Designing a nanobody against a CdiI immunity protein domain

This site on a CdiI immunity protein domain-containing protein from Burkholderiaceae mixes acidic side chains with leucines and aromatic rings, spread over helices and loops. A binder has to cover the hydrophobic surface without stripping water from the neighbouring carboxylates and leaving them unpaired.

Target sequence: MHPNESALNSPSEKEAGLNSDNLPWIHSFETYVDFISYVLLSAPDDFPYEDFLRDDQQMNLDKAFDELRNGLVFVETRVKGAEILSRLKSLLDDSFLAYQEGNESTAAHLLQDFEAAVLRASR

Starting nanobody sequence: QVQLVETGGGLVQAGGSLRLSCAASGRLSYFRIVAWFRQAPGTEREFVALIDRDGSTEYADSVKGRFVISRDNDKNMAYLQMNSLKSEDTAIYYCGARAVPPGVDLLDPKAYTYWGQGTQVTVSS

Predicted structure:
């Protein structure tokens, strides 16, 4: 009959706000840019196994693009105008589709265009 | 897809110098952190030095003042200049790289997902 440990089991506010499983890939604009490079190195099928993650947390193409879409919140504060953000979303969607279709070269080129646009918009 | 290859190892007398190179087959600039680790027989791989894309560096206490890490993103190369070598510096030296923040300390080899195959450094007295 010891006191419960409910405080140790409480979900963190980060998990509730950004990702239910507390994946720490992106938490700033700088780590967003790092993550773009990570996807360029790894997509579609070469995502490294990470010892510090559970098996259900391991990265893959679908999760990587979910992170890129959700992480646009860190880019939105730096863009001027809805048209730039709309272009960024279109580049992501087109790159993802190209990877799914097996067009790796096209997909990587689109993601490189996305990276360049993100970096340009932040200035 | 990107591969790292170390060169420049060899046999050198104590007090001597060597320069290790780490060549990336793709864009080194994709990696936020590049690091050197080393492993002597019967030991775990240990941190030597790291360099961030912005040029900031960190060194193990045992090598500080003797070793200098650098990177040249335009040439896709990283380097470890090793001076005043001691017999305890004898090891296989590995280049490691990381694009995104790991869930562990950057001094931990588990932080790094891309590795070269290593180059042997042997310091004779």
């Amino acid at each position: 009959m010891h006191p419960n440990e409910s405080a140790l089991n409480s979900p963190s506010e980060k998990e509730a706000g950004l990702n239910s499983d507390n994946l720490p890939w992106i938490h700033s604009f700088e780590t967003y840019v790092d993550f773009i490079s990570y996807v360029l190195l790894s997509a579609p099928d070469d995502f490294p196994y990470e010892d510090f993650l559970r098996d259900d947390q391991q990265m893959n193409l679908d999760k990587a693009f979910d992170e890129l879409r959700n992480g646009l919140v860190f880019v939105e504060t730096r863009v001027k105008g809805a048209e730039i953000l709309s272009r960024l979303k279109s580049l992501l969607d087109d790159s993802f589709l190209a990877y799914q279709e097996g067009n790796e070269s096209t997909a990587a080129h689109l993601l490189q265009d996305f990276e360049a646009a993100v970096l340009r918009a932040s200035r | 897809q990107v591969q790292l290859v170390e060169t420049g190892g060899g046999l050198v007398q104590a007090g001597g110098s060597l320069r290790l190179s780490c060549a990336a087959s793709g864009r080194l600039s994709y990696f936020r952190i590049v690091a050197w680790f080393r492993q002597a027989p019967g030991t775990e791989r240990e941190f030597v030095a790291l360099i961030d894309r912005d040029g900031s560096t960190e060194y193990a206490d045992s090598v500080k003042g003797r070793f200098v890490i650098s990177r040249d993103n335009d040439k896709n190369m990283a380097y470890l200049q090793m001076n005043s070598l001691k017999s305890e510096d004898t090891a296989i030296y590995y280049c490691g790289a990381r694009a995104v923040p790991p869930g562990v300390d950057l001094l931990d080899p588990k932080a790094y997902t891309y590795w070269g195959q290593g180059t042997q450094v042997t310091v004779s007295s």

Every structure and every effect on binding described here is a computed prediction, not a measurement. Residues are numbered sequentially along each chain, rather than by an antibody scheme.

At the start, nanobody V2, Y30 and F31 gather around target L41, while R32 and R53 pair with target D34. In CDR3, A99 and V100 meet target Y38, and R98 pairs with target E50. Each mutant is made from the best design so far and compared with it, and its mutations are kept only if predicted binding improves.

1. Y30→Q in CDR1 with R53→H in CDR2 gives a large predicted loss. The tyrosine lies against target S37, L40 and L41 and hydrogen-bonds to Q112, while the arginine forms a salt bridge with target D34. The mutant has no reliable binding pose. Losing either the ring or the charge could be responsible, and this pair does not separate them.

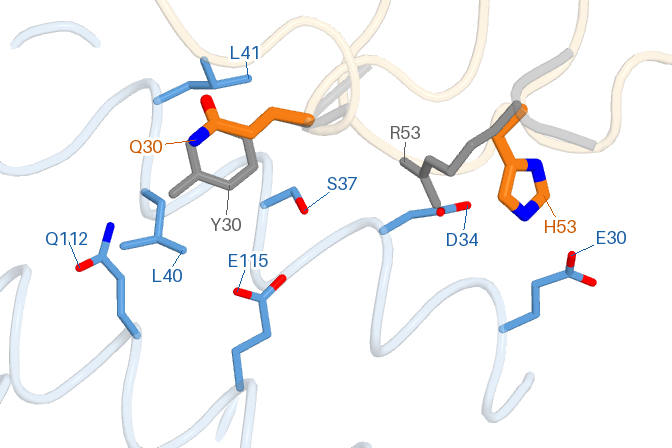
Y30→Q and R53→H overlaid on the earlier pose, with old side chains in gray, new ones in orange and target residues, including D34, L41 and Q112, in blue. The close-ups each come from a single predicted structure, whose polar contacts are dashed; the description keeps to bonds found in a majority of the models.

2. R32→K in CDR1 with G103→Y in CDR3 leaves predicted affinity about the same, and neither is kept. Lysine preserves the salt bridges to target E30 and D34. Where glycine only grazes target F52, tyrosine rests against L23 and F52 and hydrogen-bonds to the backbone of P24. The two mutations may each be neutral, or their effects may cancel.

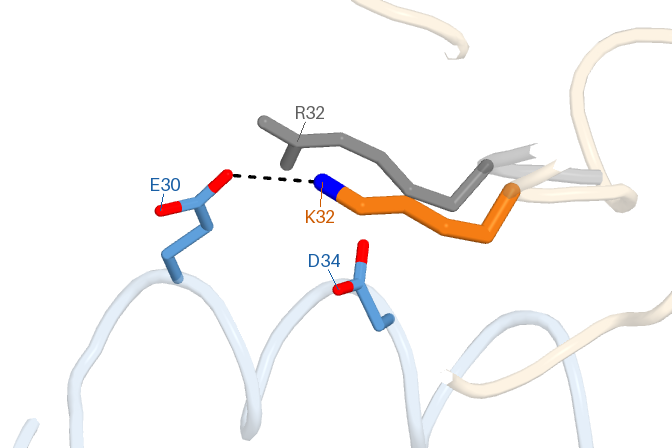
R32→K beside target E30 and D34.

3. Y114→F in CDR3 is predicted to impair binding. Tyrosine makes glancing contact with target L41 and S42, and phenylalanine with L41 alone. Since only the hydroxyl is removed, it may have a useful polar role here, though such faint contacts explain little.

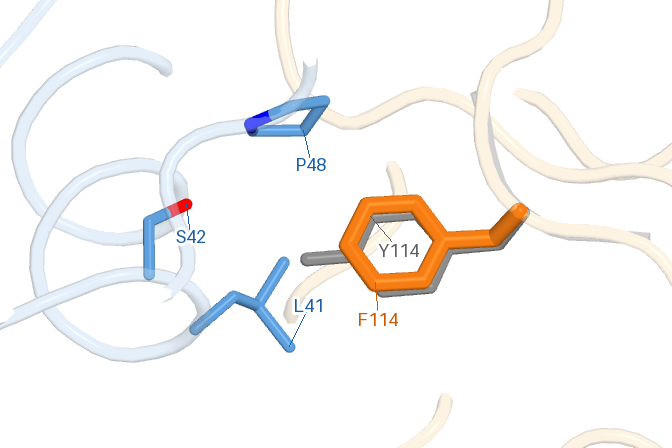
Y114→F with target L41, S42 and P48.

4. With R98→Y in CDR3, computed binding goes down sharply. Arginine forms a salt bridge with E50 in a target loop, whereas the tyrosine mutant cannot be placed with confidence. A phenol can donate a hydrogen bond, but that is probably a poor substitute for a positive charge beside this carboxylate.

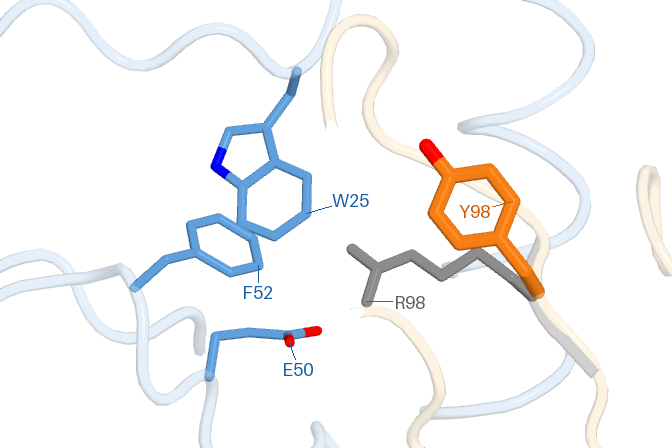
R98→Y overlaid on the earlier pose, with target W25, E50 and F52.

5. R98→W also brings a large predicted loss. Target E50 again loses its charged partner, and no dependable pose emerges. Although target W25 and F52 are nearby, a larger ring does no apparent good, which suggests that this position needs arginine's charge or flexible reach more than aromatic surface.

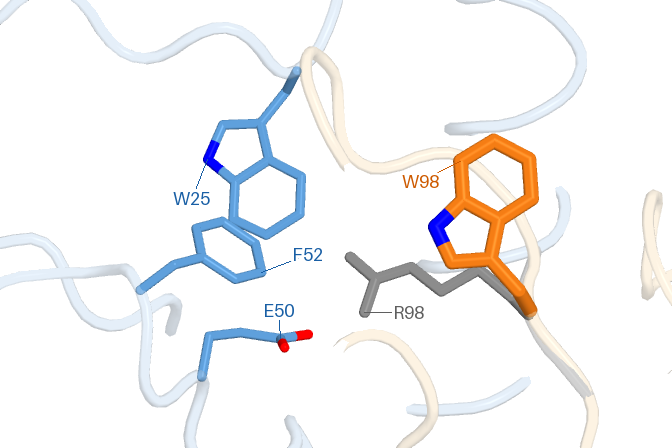
R98→W superimposed on the earlier pose, near target W25, E50 and F52.

6. Y30→R is expected to hurt binding. Arginine stays against target S37 and L40 and adds a salt bridge to E115, while nanobody V104 picks up target F52. However, the tyrosine's contact with target L41 and its hydrogen bond to Q112 both go. The new interactions apparently fail to repay that cost.

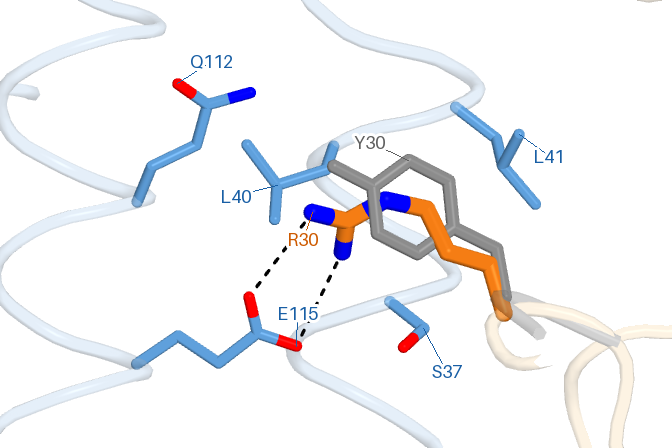
Y30→R among target S37, L40, L41, Q112 and E115.

7. On making R53→Y, predicted affinity decreases steeply. The mutation removes CDR2's salt bridge with target D34, and the model finds no convincing complex. Nanobody R32, which pairs with the same aspartate, is still present, so this acidic stretch of helix seems to favor positive charge from both loops.

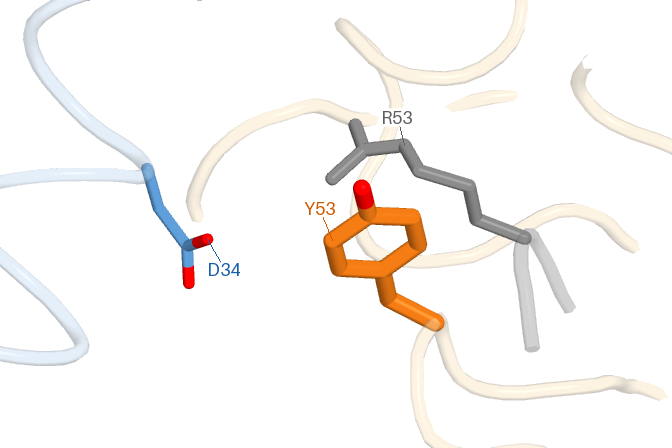
R53→Y next to target D34.

8. Y30→V is predicted to impair binding severely, leaving no trustworthy pose. Valine is hydrophobic, but it is short and branches close to the backbone. It probably cannot cover target S37, L40 and L41 as the ring does, and its side chain has no way to hydrogen-bond to target Q112.

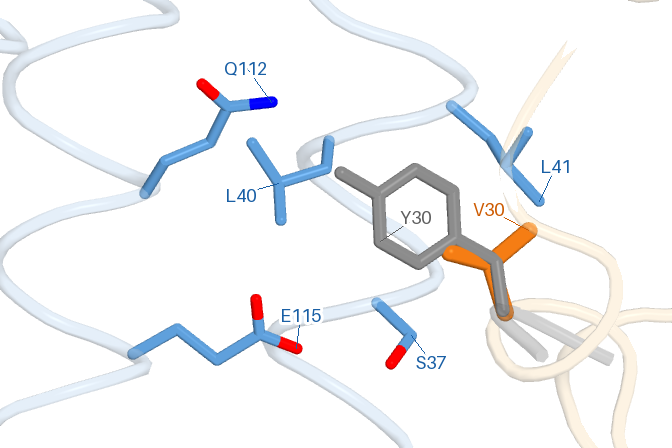
Y30→V with target S37, L40, L41, Q112 and E115.

9. Y30→R together with R53→K yields a predicted gain, and this mutant becomes the best design so far. R30 hydrogen-bonds to target S37, lies against L41 and pairs with E115, while K53 keeps the bridge to target D34. Elsewhere, nanobody V104 meets target F52, and nanobody K110 pairs with target D51. The only difference from mutant 6 is K53, so lysine is expected to help when R30 is present. Perhaps its shorter side chain lets the nanobody settle so that R30 reaches both leucine and glutamate.

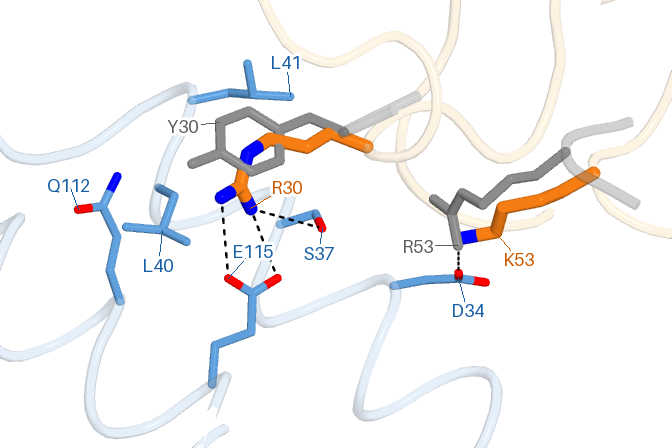
Y30→R and R53→K with target D34, S37, L40, L41, Q112 and E115.

10. Combining R30→Y with R32→K makes computed binding go down. The restored tyrosine covers target S37, L40 and L41 but lacks arginine's hydrogen bond to S37 and bridge to E115. K32 still pairs with target D34. The pose shifts, separating nanobody P101 from target D34 and nanobody K110 from target D51, so the cost may be spread across the interface.

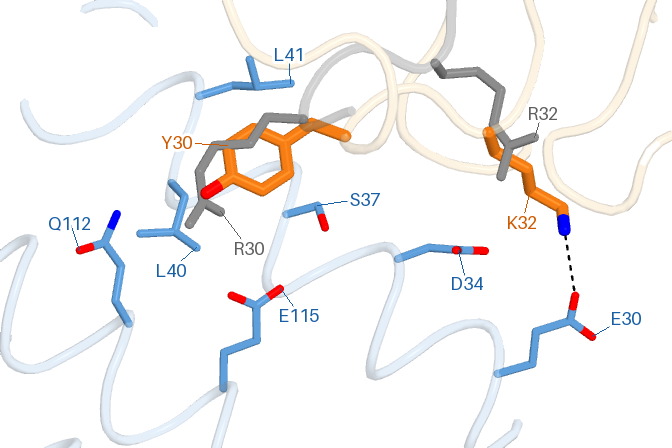
R30→Y and R32→K with target residues including D34, S37, L41 and E115.

11. R30→L with R32→Y produces a large predicted loss. The arginines pair with target E115 and D34, respectively, and without them the nanobody has no well-defined placement. Removing both charges from CDR1 plausibly leaves those acids uncompensated, although the share due to each mutation is unknown.

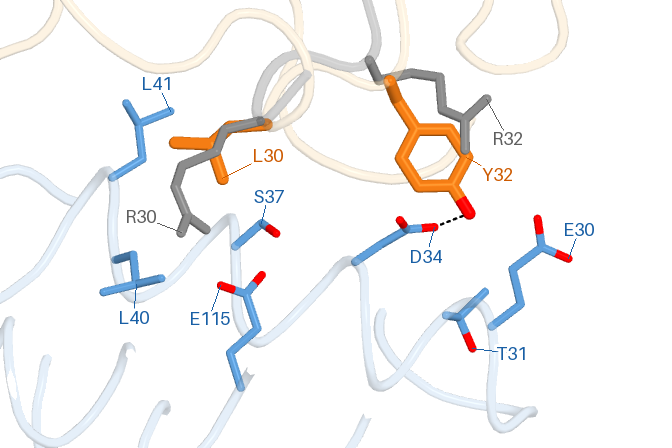
R30→L and R32→Y with target residues including E30, D34, L41 and E115.

12. With R32→K alone, predicted affinity decreases. Arginine both rests against target D34 and forms a salt bridge with it, whereas lysine hardly reaches it. Nanobody P101 also loses target T31 and D34, and nanobody K110 loses target D51. Arginine's longer reach seems useful in this setting. Lysine does keep the bridge in mutants 2 and 10, so its fit probably depends on the surrounding sequence.

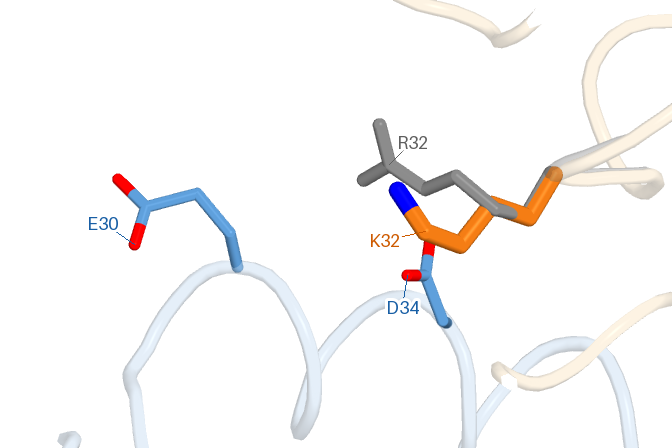
R32→K shown with target E30 and D34.

13. R30→K is expected to hurt binding badly. The charge is conserved, yet the pose becomes unreliable. Arginine's broad guanidinium group offers hydrogen bonds in several directions, and this residue engages target S37 and E115 together while lying against L41. Lysine's shorter chain and single amino group probably cannot do all of that.

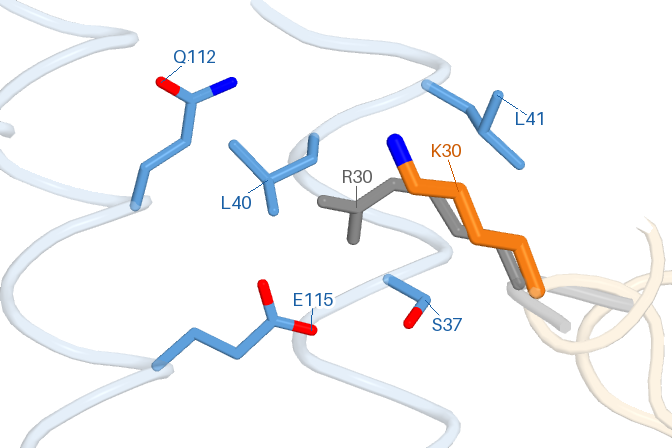
R30→K among target S37, L40, L41, Q112 and E115.

14. For R30→Y with R32→Y, computed binding goes down a long way. The side chains that bridge to target E115 and D34 are replaced, and no credible pose remains. Mutant 10 also carries Y30, differs only in having K32, and suffers a smaller predicted loss. That comparison suggests position 32 needs a cation, or has little room for a ring.

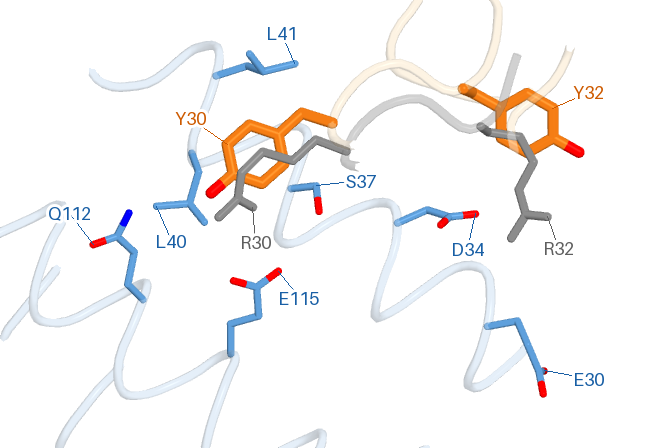
R30→Y and R32→Y with target residues including E30, D34, L41 and E115.

15. G103→A and Y114→S, both in CDR3, are together predicted to impair binding. Alanine brushes target H2 and P3 as well as the F52 that glycine skims. Y114 rests on target L41 in the best design so far, but serine makes no lasting contact, and the pose moves. Uncovering the leucine is a plausible cause, though losing glycine's backbone freedom could contribute.

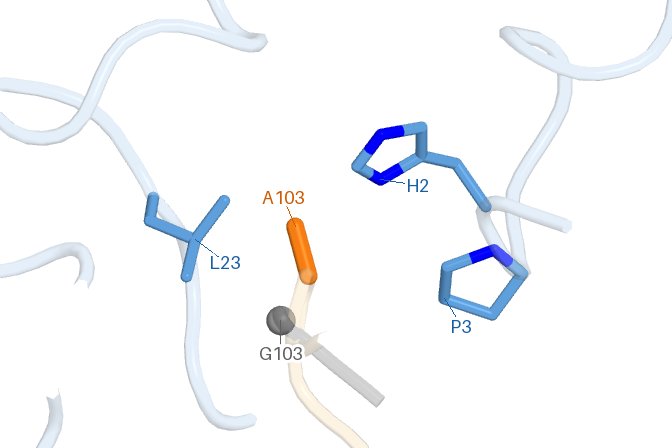
G103→A with target H2, P3 and L23.

16. With T113→H in CDR3, predicted affinity increases, and the histidine is kept alongside R30 and K53. Both old and new side chains sit against P48 in a target loop. A flat imidazole may fit the proline ring better than threonine does, but the contact partner is unchanged and does not itself explain the result.

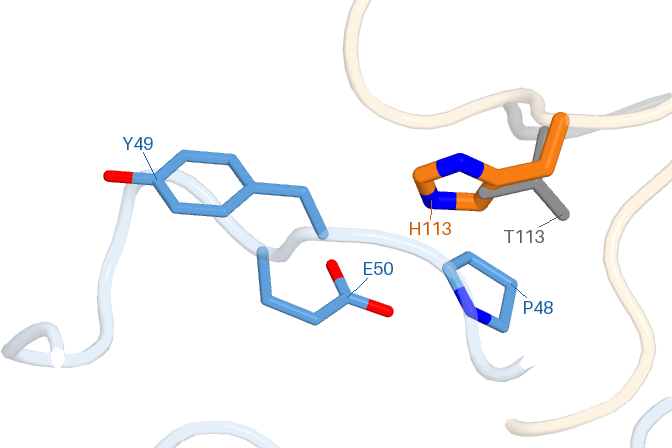
T113→H beside target P48, Y49 and E50.

17. R98→D causes a large predicted loss. The bridge to target E50 disappears, and aspartate finds no stable partner, probably because it is repelled by the acidic loop. Nanobody R30 also loses its hydrogen bond to target S37, and nanobody V100 its contact with target F35. Nanobody Y114 gains packing and a backbone hydrogen bond at target L41, evidently too little to compensate.

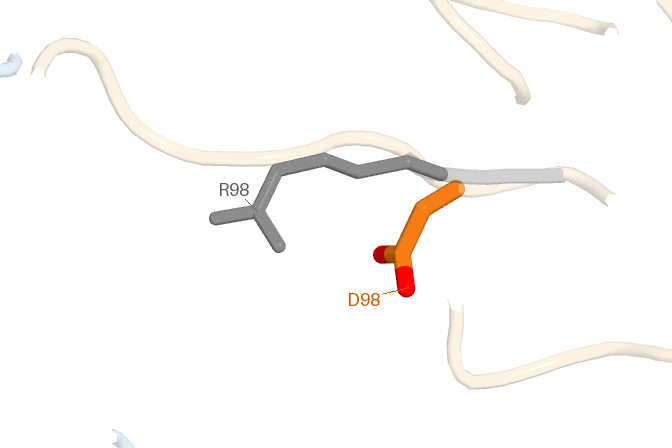
R98→D, with the earlier nanobody overlaid on the new pose.

18. P102→I in CDR3 is predicted to improve binding and is kept. Proline has no persistent contact with the target, whereas isoleucine nestles against target L23, P24 and W25. Its branched side chain probably buries hydrophobic loop surface that the compact proline ring cannot reach, outweighing the loss of contact between nanobody V100 and target F35.

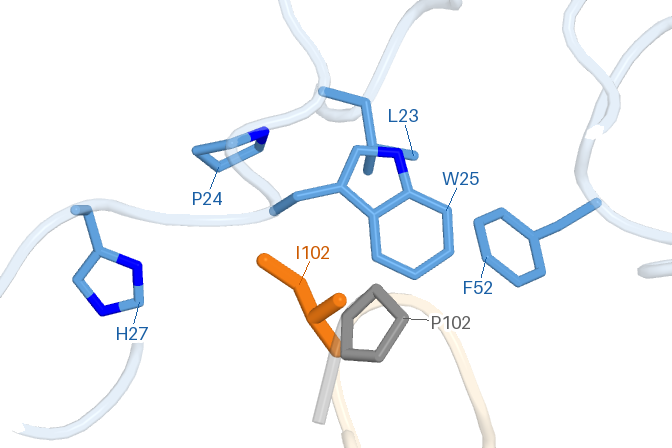
P102→I with target L23, P24, W25, H27 and F52.

Mutant 18 is the best design overall. It carries Y30→R, R53→K, P102→I and T113→H, with a confidently modelled interface and a large predicted gain over the start.

Final nanobody sequence: QVQLVETGGGLVQAGGSLRLSCAASGRLSRFRIVAWFRQAPGTEREFVALIDKDGSTEYADSVKGRFVISRDNDKNMAYLQMNSLKSEDTAIYYCGARAVPIGVDLLDPKAYHYWGQGTQVTVSS

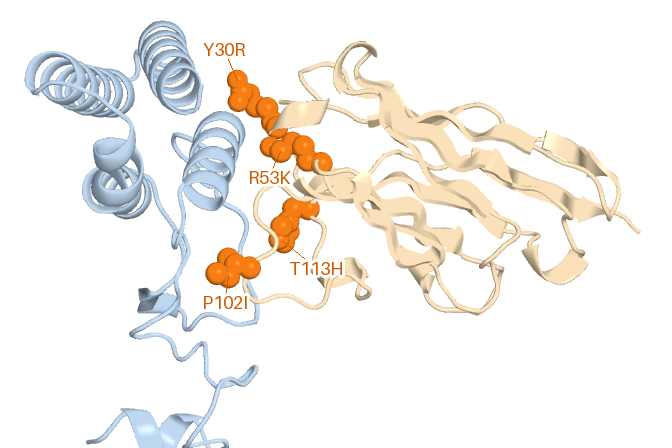
The whole final complex, with the target in pale blue, the nanobody in pale orange and side chains that differ from the start as orange spheres.

Against this target, the predictions favor positive side chains of the appropriate length and shape opposite the acids. Nanobody R32 and K53 pair with target D34, nanobody R98 with target E50, and nanobody R30 and the unmutated R27 with target E115. Arginine at position 30 is favored in combination with K53, while tyrosine does better there when position 53 is arginine.

They also favor close coverage of the hydrophobic surface between those acids. That means a branched aliphatic side chain at nanobody position 102 for target L23, P24 and W25, and histidine at 113, which in the final model lies on target P48 and hydrogen-bonds to E50. Tyrosine is preferred at 114, where it hydrogen-bonds to the backbone of target L41. Nanobody V2, F31, A99, V100 and V104 supply further nonpolar contact, although no mutant tests them.

The predictions argue against aromatic replacements for the cations at nanobody positions 32, 53 and 98, an acid at 98, and valine or lysine at 30. They also caution against treating arginine and lysine as interchangeable, since the preference changes with the position and its neighbours.